The starting design is a 64-residue, three-helix minibinder set against an exocyst complex component Sec3 C-terminal domain-containing protein. Everything said here about structure and binding comes from computation rather than measurement.

Target: MSFLLLTAQAFLRNFVMLQLFFEGVQAKVAQGVKESEISYQMAYSKPELRKVIREYPAREVKKGLDMFYDNIYGYLQVVWRAMQEEFIQQYKYIEELIQRCYPGSMIVLDFSIQNILEFFSEIARSH

Starting binder: MLRLITLVRLIVEVVELIKEFGNPEIKEKVREAHERIERGEDPVEVIKELKEEVEELVEEAEEQ

Computed backbone of the complex, before any changes:
């Protein structure tokens, strides 16, 4: 297995868990559970969300993005910007779901949109 | 939602092909994909098509 594929899998591992968590939330909503009552579902309780977020710390996200940049930019530079845009959109989507499904909880991802923009800026300056 | 994961996976797959089998024909396909994305085409679809084109070129080279 190539180093690049291993790097991409490591970067995406915890993001997949976050994605699977919120796909489950959306399935419950589709079944008729109110978004504001999602936290009453045992699998989607506040402690369960905090557990999933803990697997997605800011330092590992930045490291993954930096490693991804290092491995792809020289071969296919045009997609870096496309990836940045998709990453931002996915972040905003998850942030909105947290606000809708866990209102008043003060649960947040380990990084903000400002942190993401700083990650991208720092990565660009170091290369 | 799945767009980020799909895009990242496609990018990795294409870059690996470029690293292993890079040649002038593949480089031209990459340049064309760049222009399509800059014109505003959907990056996921452009890279998916690029992957398919590069795979064909690799298969042709291996058959010769």
């Amino acid at each position: 297995m190539s180093f690049l594929l291993l790097t991409a899998q490591a970067f995406l591992r915890n993001f997949v868990m976050l994605q699977l968590f919120f796909e489950g939330v959306q399935a419950k909503v589709a079944q008729g559970v109110k978004e504001s009552e999602i936290s009453y579902q045992m699998a989607y309780s506040k402690p369960e969300l905090r557990k999933v977020i803990r697997e997605y710390p800011a330092r590992e996200v930045k490291k993954g993005l930096d490693m991804f940049y290092d491995n792809i930019y020289g071969y296919l530079q045009v997609v870096w910007r496309a990836m940045q845009e998709e990453f931002i959109q996915q972040y905003k989507y998850i942030e909105e779901l947290i606000q809708r499904c866990y209102p008043g909880s003060m649960i947040v991802l380990d990084f903000s949109i400002q942190n993401i923009l700083e990650f991208f800026s720092e990565i660009a300056r170091s290369h | 939602m799945l767009r980020l994961i799909t895009l990242v996976r496609l990018i990795v797959e294409v870059v690996e092909l470029i690293k292993e089998f890079g040649n002038p024909e593949i480089k031209e396909k990459v340049r064309e994909a760049h222009e399509r994305i800059e014109r505003g085409e959907d990056p996921v679809e452009v890279i998916k098509e690029l992957k398919e084109e590069v795979e064909e070129l690799v298969e042709e080279a291996e058959e010769q």

The binder's first helix lies along a largely hydrophobic helical surface, running from target Phe15, Met83 and Phe87 past Phe68 and Ile72 to Tyr75. Its other helices cover target Leu76, Val78, Val79 and Ala82. Salt bridges join binder Arg3 to target Glu86 and binder Glu38 to target Arg81.

## Trial 1: L4F/I5V

In the first helix, binder Leu4 rests against target Phe15, Met83, Glu86, Phe87 and Gln90, while Ile5 grazes the target's Leu12 to Gln19 stretch. Predicted binding for L4F/I5V is about level with the incumbent, which stays. The new ring reaches target Phe11 but gives up Gln90, and the valine settles on Leu12 and Val16, apparently an even trade.

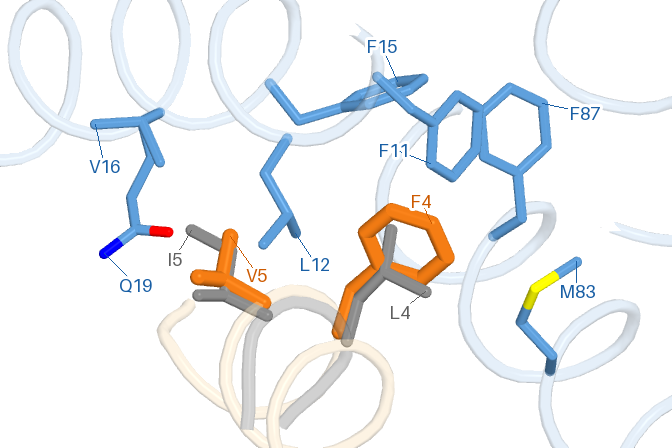
L4F/I5V near target Phe11, Leu12, Phe15 and Phe87, with old side chains gray, new ones orange and target residues blue. In every panel, a dashed line is a polar contact in that particular model; some don't hold up in repeat predictions, and the text doesn't count them.

## Trial 2: K19L/I37V/E38K

Binder Lys19 lies on target Tyr75; in the second helix, Ile37 touches target Val78 and Glu38 pairs with Arg81. One would expect this variant to bind more weakly, and it is dropped. It has no reliable pose. Placing lysine near an arginine could be repulsive, but the mutations cannot be separated.

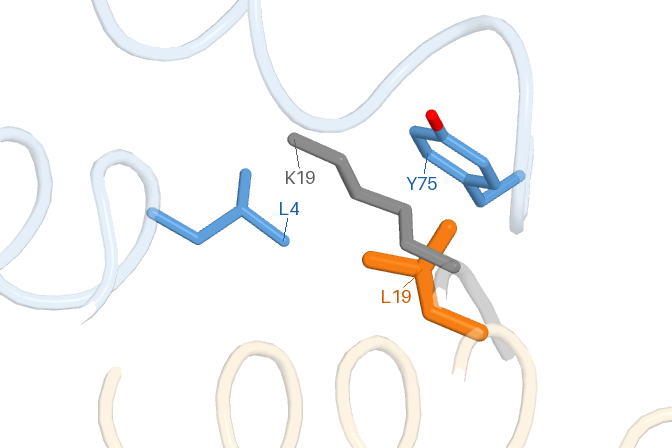
K19L beside target Leu4 and Tyr75.

## Trial 3: L4Y/E16F/H34Q

Binder Leu4 sits by target Phe15 and Phe87, Glu16 hydrogen-bonds to target Ser2 and the Leu5 backbone, and His34 leans on target Val78. The model estimates that L4Y/E16F/H34Q boosts binding, making it the incumbent. Tyr4 reaches target Phe11, while Phe16 forfeits the hydrogen bonds. Gln34 adds packing on target Leu76 and bonds to the backbone of Gln77 and Val78. An amide suits exposed backbone, so this is a plausible, though unisolated, source of the gain.

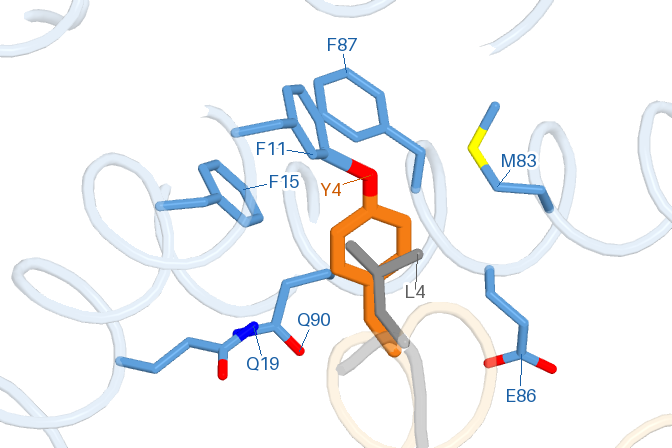
L4Y among target Phe11, Phe15, Met83 and Phe87.

## Trial 4: I11A/I47L

Binder Ile11, midway along the first helix, contacts target Phe68, Ile72 and Val79; Ile47, in the third, also meets Val79. The predicted result is a gain, and both mutations are kept. Ala11 only brushes the target, Leu47 retains its contact, and binder Leu7 now reaches target Met83. Less bulk may let the helix seat better.

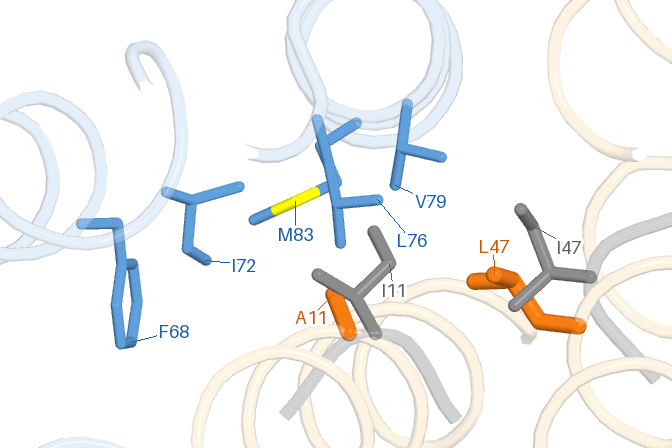
I11A/I47L near target Phe68, Ile72 and Val79.

## Trial 5: M1R/Y4R/Q34F

Binder Met1, at the terminus, skims target Gln19 and Glu23. Tyr4 now rests on target Glu86 and Phe87, and Gln34 bonds to the target backbone from Gln77 to Val79. This variant is expected to bind far more weakly and is discarded. No dependable pose emerges. Charge at a hydrophobic site and the loss of the amide's hydrogen bonds are both suspects.

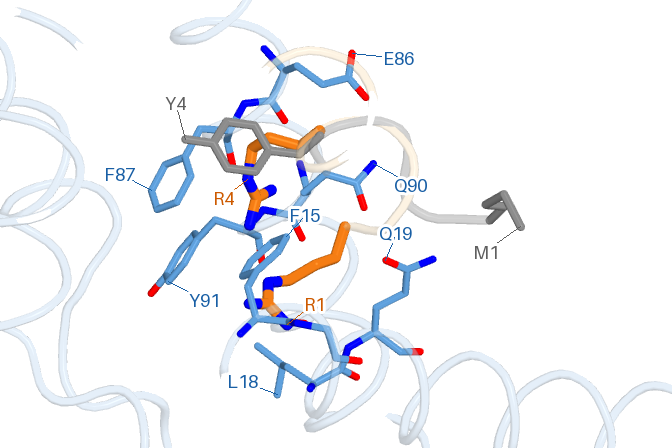
Y4R and M1R, laid onto the earlier pose, near target Gln19, Glu86 and Phe87.

## Trial 6: M1S/Y4F/V8A

Binder Met1 and Tyr4 sit as just described, and Val8, in the first helix, touches target Phe68. The model estimates improved binding, so all three carry forward. Ser1 makes a backbone hydrogen bond with target Gln19, Phe4 extends to target Phe15, Phe68 and Met83, and Ala8 still meets Phe68. Phenylalanine brought no net gain in trial 1, so it may need the smaller neighbors it has here.

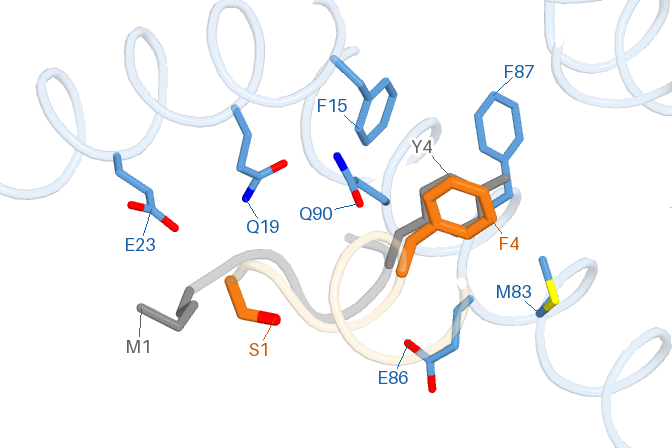
Y4F and M1S near target Phe15, Gln19, Met83 and Phe87.

## Trial 7: V12A

Binder Val12, in the first helix, contacts target Leu4, Leu5, Ala8 and Phe68. The prediction is a gain, and V12A becomes the incumbent. Alanine keeps only Leu4 and Leu5, but binder Arg9 now reaches target Leu5, Leu7 regains target Glu86, and Ser1 adds a backbone hydrogen bond with target Glu23. This lone mutation suggests that the branched valine was holding the helix slightly off the surface.

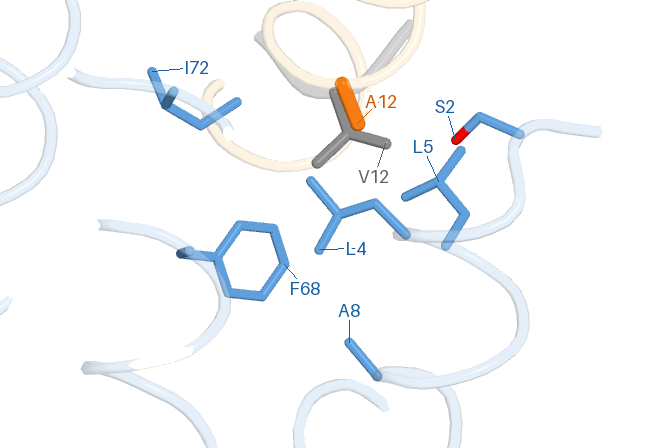
V12A facing target Leu4, Leu5, Ala8 and Phe68.

## Trial 8: L47Y

Binder Leu47 rests on target Val79. One would expect L47Y to bind much more weakly, so leucine stays. Tyrosine touches target Leu76 as well, but binder Phe4 loses target Phe11 and Ile5 loses target Leu12. The large ring probably shifts the first helix out of its seat.

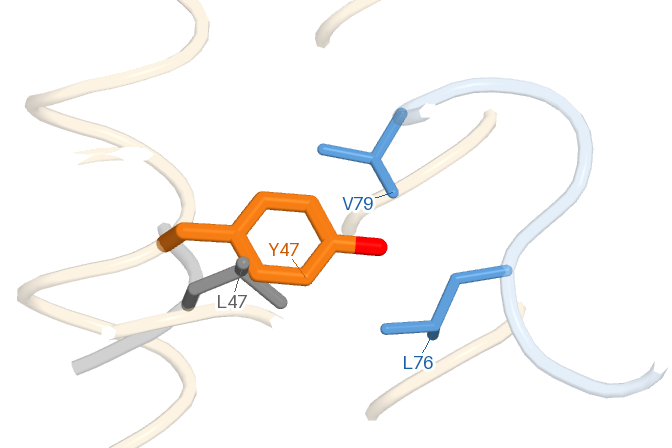
L47Y against target Leu76 and Val79.

## Trial 9: F16D/I26T

Binder Phe16 touches target Ser2, while Ile26, in the second helix, has no lasting target contact. The model estimates essentially unchanged binding, and the incumbent stands. Asp16 hydrogen-bonds to Ser2 and Thr26 remains off the interface. At this edge, a polar bond seems to serve about as well as a ring.

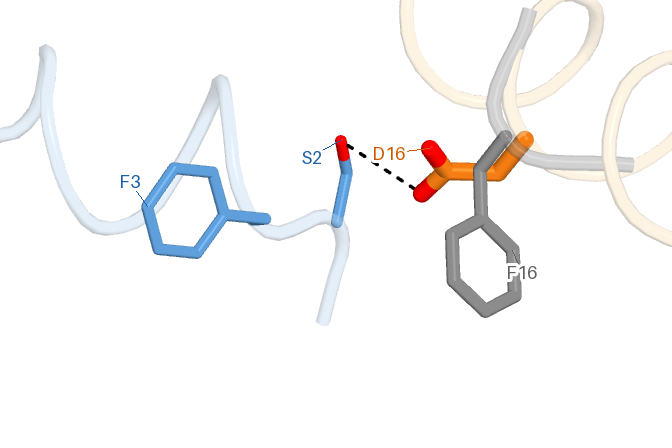
F16D beside target Ser2 and Phe3.

## Trial 10: L2G/F16D/P43V

Binder Leu2, in the terminal loop, lies on target Gln19, Phe16 on target Ser2, and third-helix Pro43 on target Ala82. The predicted result is parity, so nothing is adopted. Gly2 keeps only glancing contact, Asp16 again bonds to Ser2, and Val43 still covers Ala82. These positions appear tolerant.

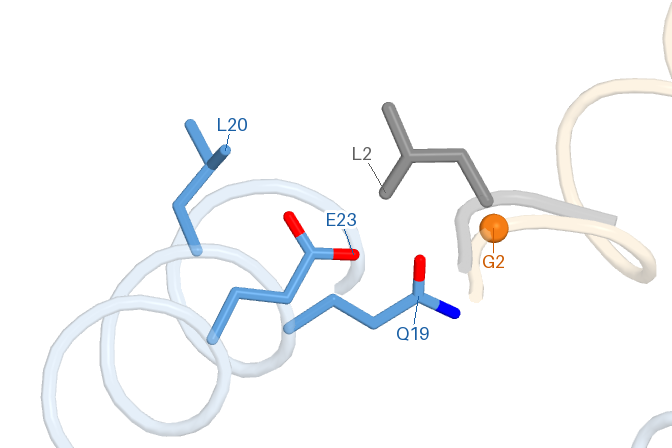
L2G near target Gln19, Leu20 and Glu23.

## Trial 11: A11V/E13K/K19L

Along the first helix, binder Ala11 meets target Ile72, Glu13 grazes target Leu5, and Lys19 lies on target Tyr75. Far weaker binding is expected, and the variant is set aside. Its pose is unresolved. Renewed bulk at position 11 may crowd the interface, though K19L also featured in trial 2, which likewise lost its pose.

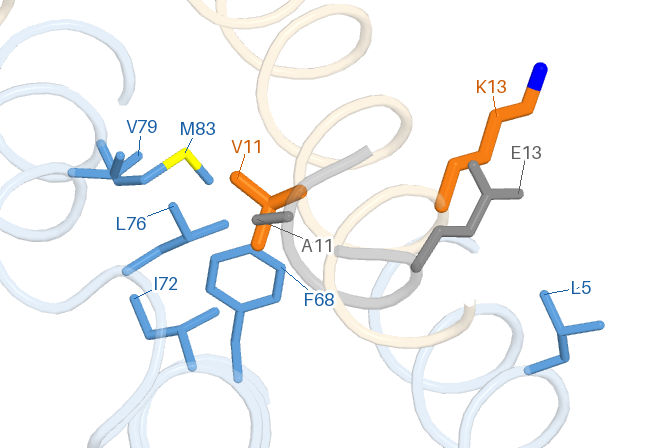
A11V/E13K near target Leu5, Phe68, Ile72 and Val79.

## Trial 12: L7Y

Binder Leu7, in the first helix, contacts target Ala82, Met83 and Glu86. The model estimates sharply diminished binding, so leucine remains. Tyrosine hydrogen-bonds to the target's Val79 backbone, yet binder Ala11 loses target Ile72 and Ala12 loses target Leu5. The ring likely props the helix up, costing more than the bond repays.

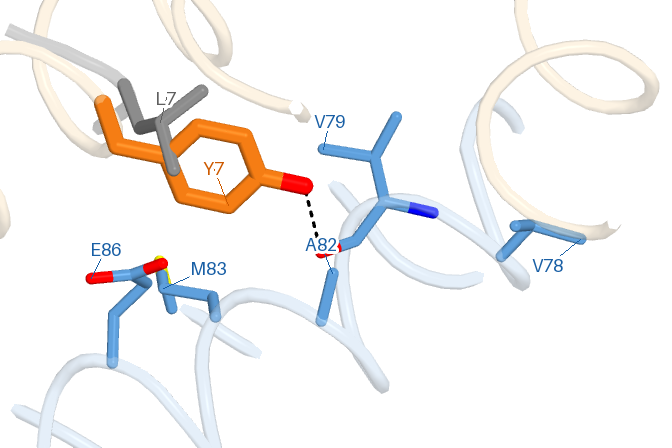
L7Y among target Val79, Ala82, Met83 and Glu86.

## Trial 13: F4Y/L7K/Q34M

Binder Phe4 nestles among target Phe11, Phe15, Met83 and Phe87, Leu7 covers target Ala82 and Met83, and Gln34 holds the target backbone around Val78. The prediction is a large loss, with no trustworthy pose, and the incumbent stays. Tyrosine was accommodated earlier, so suspicion falls more on lysine's charge and on methionine, which cannot reproduce the amide's hydrogen bonds.

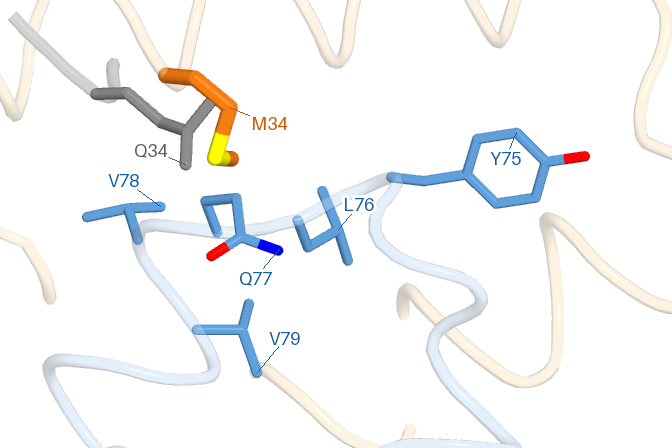
Q34M beside target Leu76, Gln77, Val78 and Val79.

## Trial 14: S1K

Binder Ser1 makes backbone hydrogen bonds with target Gln19 and Glu23. One would expect S1K to bind more weakly, and it is not kept. Lysine loses both bonds and merely brushes target Glu86, while binder Arg9 and Ala12 leave target Leu5. The long side chain may reposition the terminus, and the helix with it.

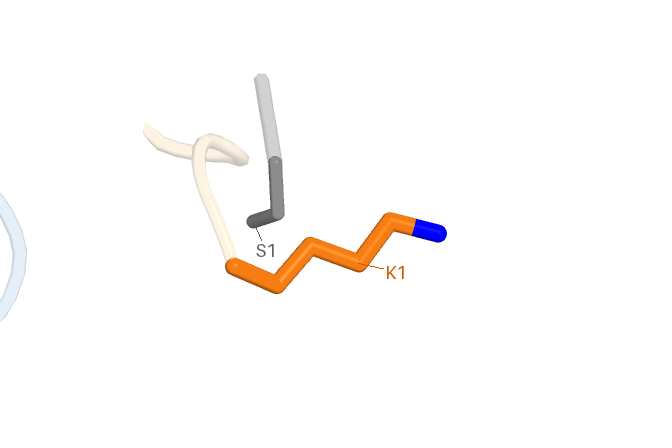
S1K, with the old binder laid onto the new pose and no target residue close enough to draw.

## Trial 15: F4R/A12P/E38L

Binder Phe4 occupies the target's phenylalanine cluster, Ala12 meets target Leu4 and Leu5, and Glu38 now rests on target Val78. The model estimates greatly reduced binding, and the variant is dropped without a credible pose. Arginine at position 4 again accompanies a collapse, but a mid-helix proline could be enough by itself.

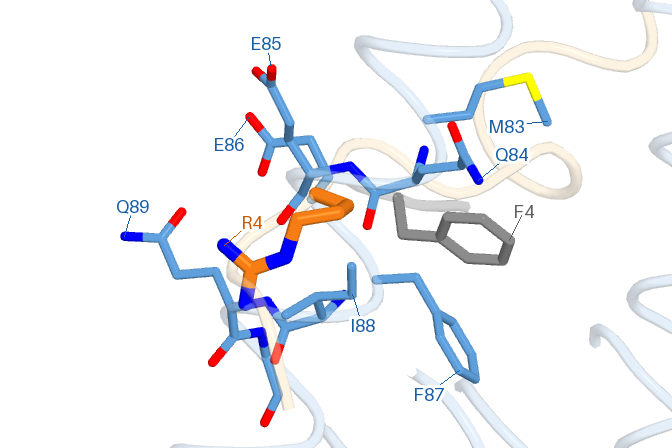
F4R, laid onto the earlier pose, near target Met83, Glu86, Phe87 and Gln90.

## Trial 16: L2M/F4L/V14S

Binder Leu2 touches target Gln19, Phe4 sits in its cluster, and first-helix Val14 covers target Leu76. The predicted result is a loss, leaving the incumbent in place. Met2 moves to target Val16, Ser14 scarcely reaches Leu76, and the leucine at position 4 touches only target Glu86 and Phe87. Thinner hydrophobic packing at positions 4 and 14 is the likely cost.

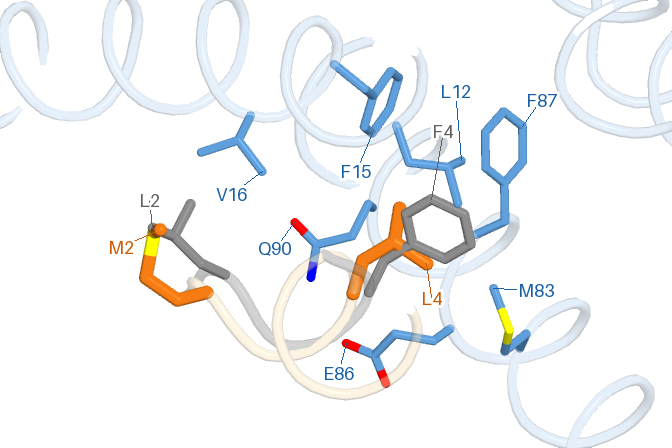
F4L and L2M near target Phe15, Val16, Met83 and Phe87.

## The resulting design

The overall best is the trial 7 design, carrying M1S/L4F/V8A/I11A/V12A/E16F/H34Q/I47L. It is predicted to bind far better than the start, with a confidently modelled interface.

Final binder: SLRFITLARLAAEVVFLIKEFGNPEIKEKVREAQERIERGEDPVEVLKELKEEVEELVEEAEEQ

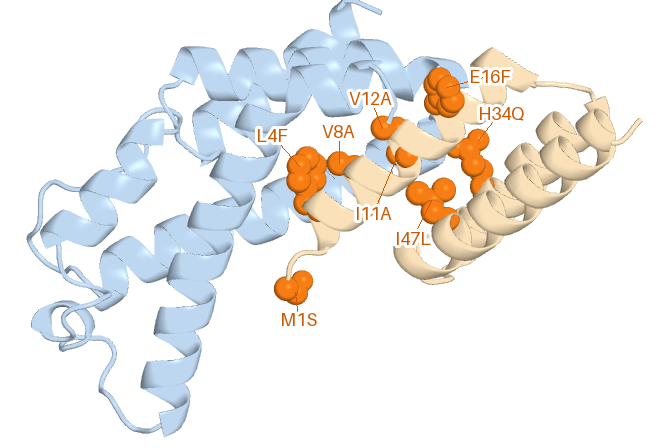
The final complex, with the target pale blue, the binder pale orange and side chains that differ from the start as orange spheres.

## What this target wants

The predictions favor a close-lying first helix, anchored by phenylalanine at binder position 4 among target Phe11, Phe15, Met83 and Phe87. They favor alanine at binder positions 8, 11 and 12, facing target Phe68, Ile72, Leu4 and Leu5, although only position 12 was tested alone.

Medium aliphatic side chains suit binder positions 7, 14 and 47, against target Met83, Leu76 and Val79 respectively. The favored polar contacts come from binder Gln34, bonding to the target backbone around Val78, and a small Ser1 beside target Gln19 and Glu23. Binder positions 2, 16, 26 and 43 look permissive.

The predictions argue most directly against tyrosine at binder positions 7 and 47 and lysine at position 1. On evidence from combined mutations, they also disfavor positive charge at 4 or 7, proline at 12, and hydrophobic replacements for Lys19 or Gln34.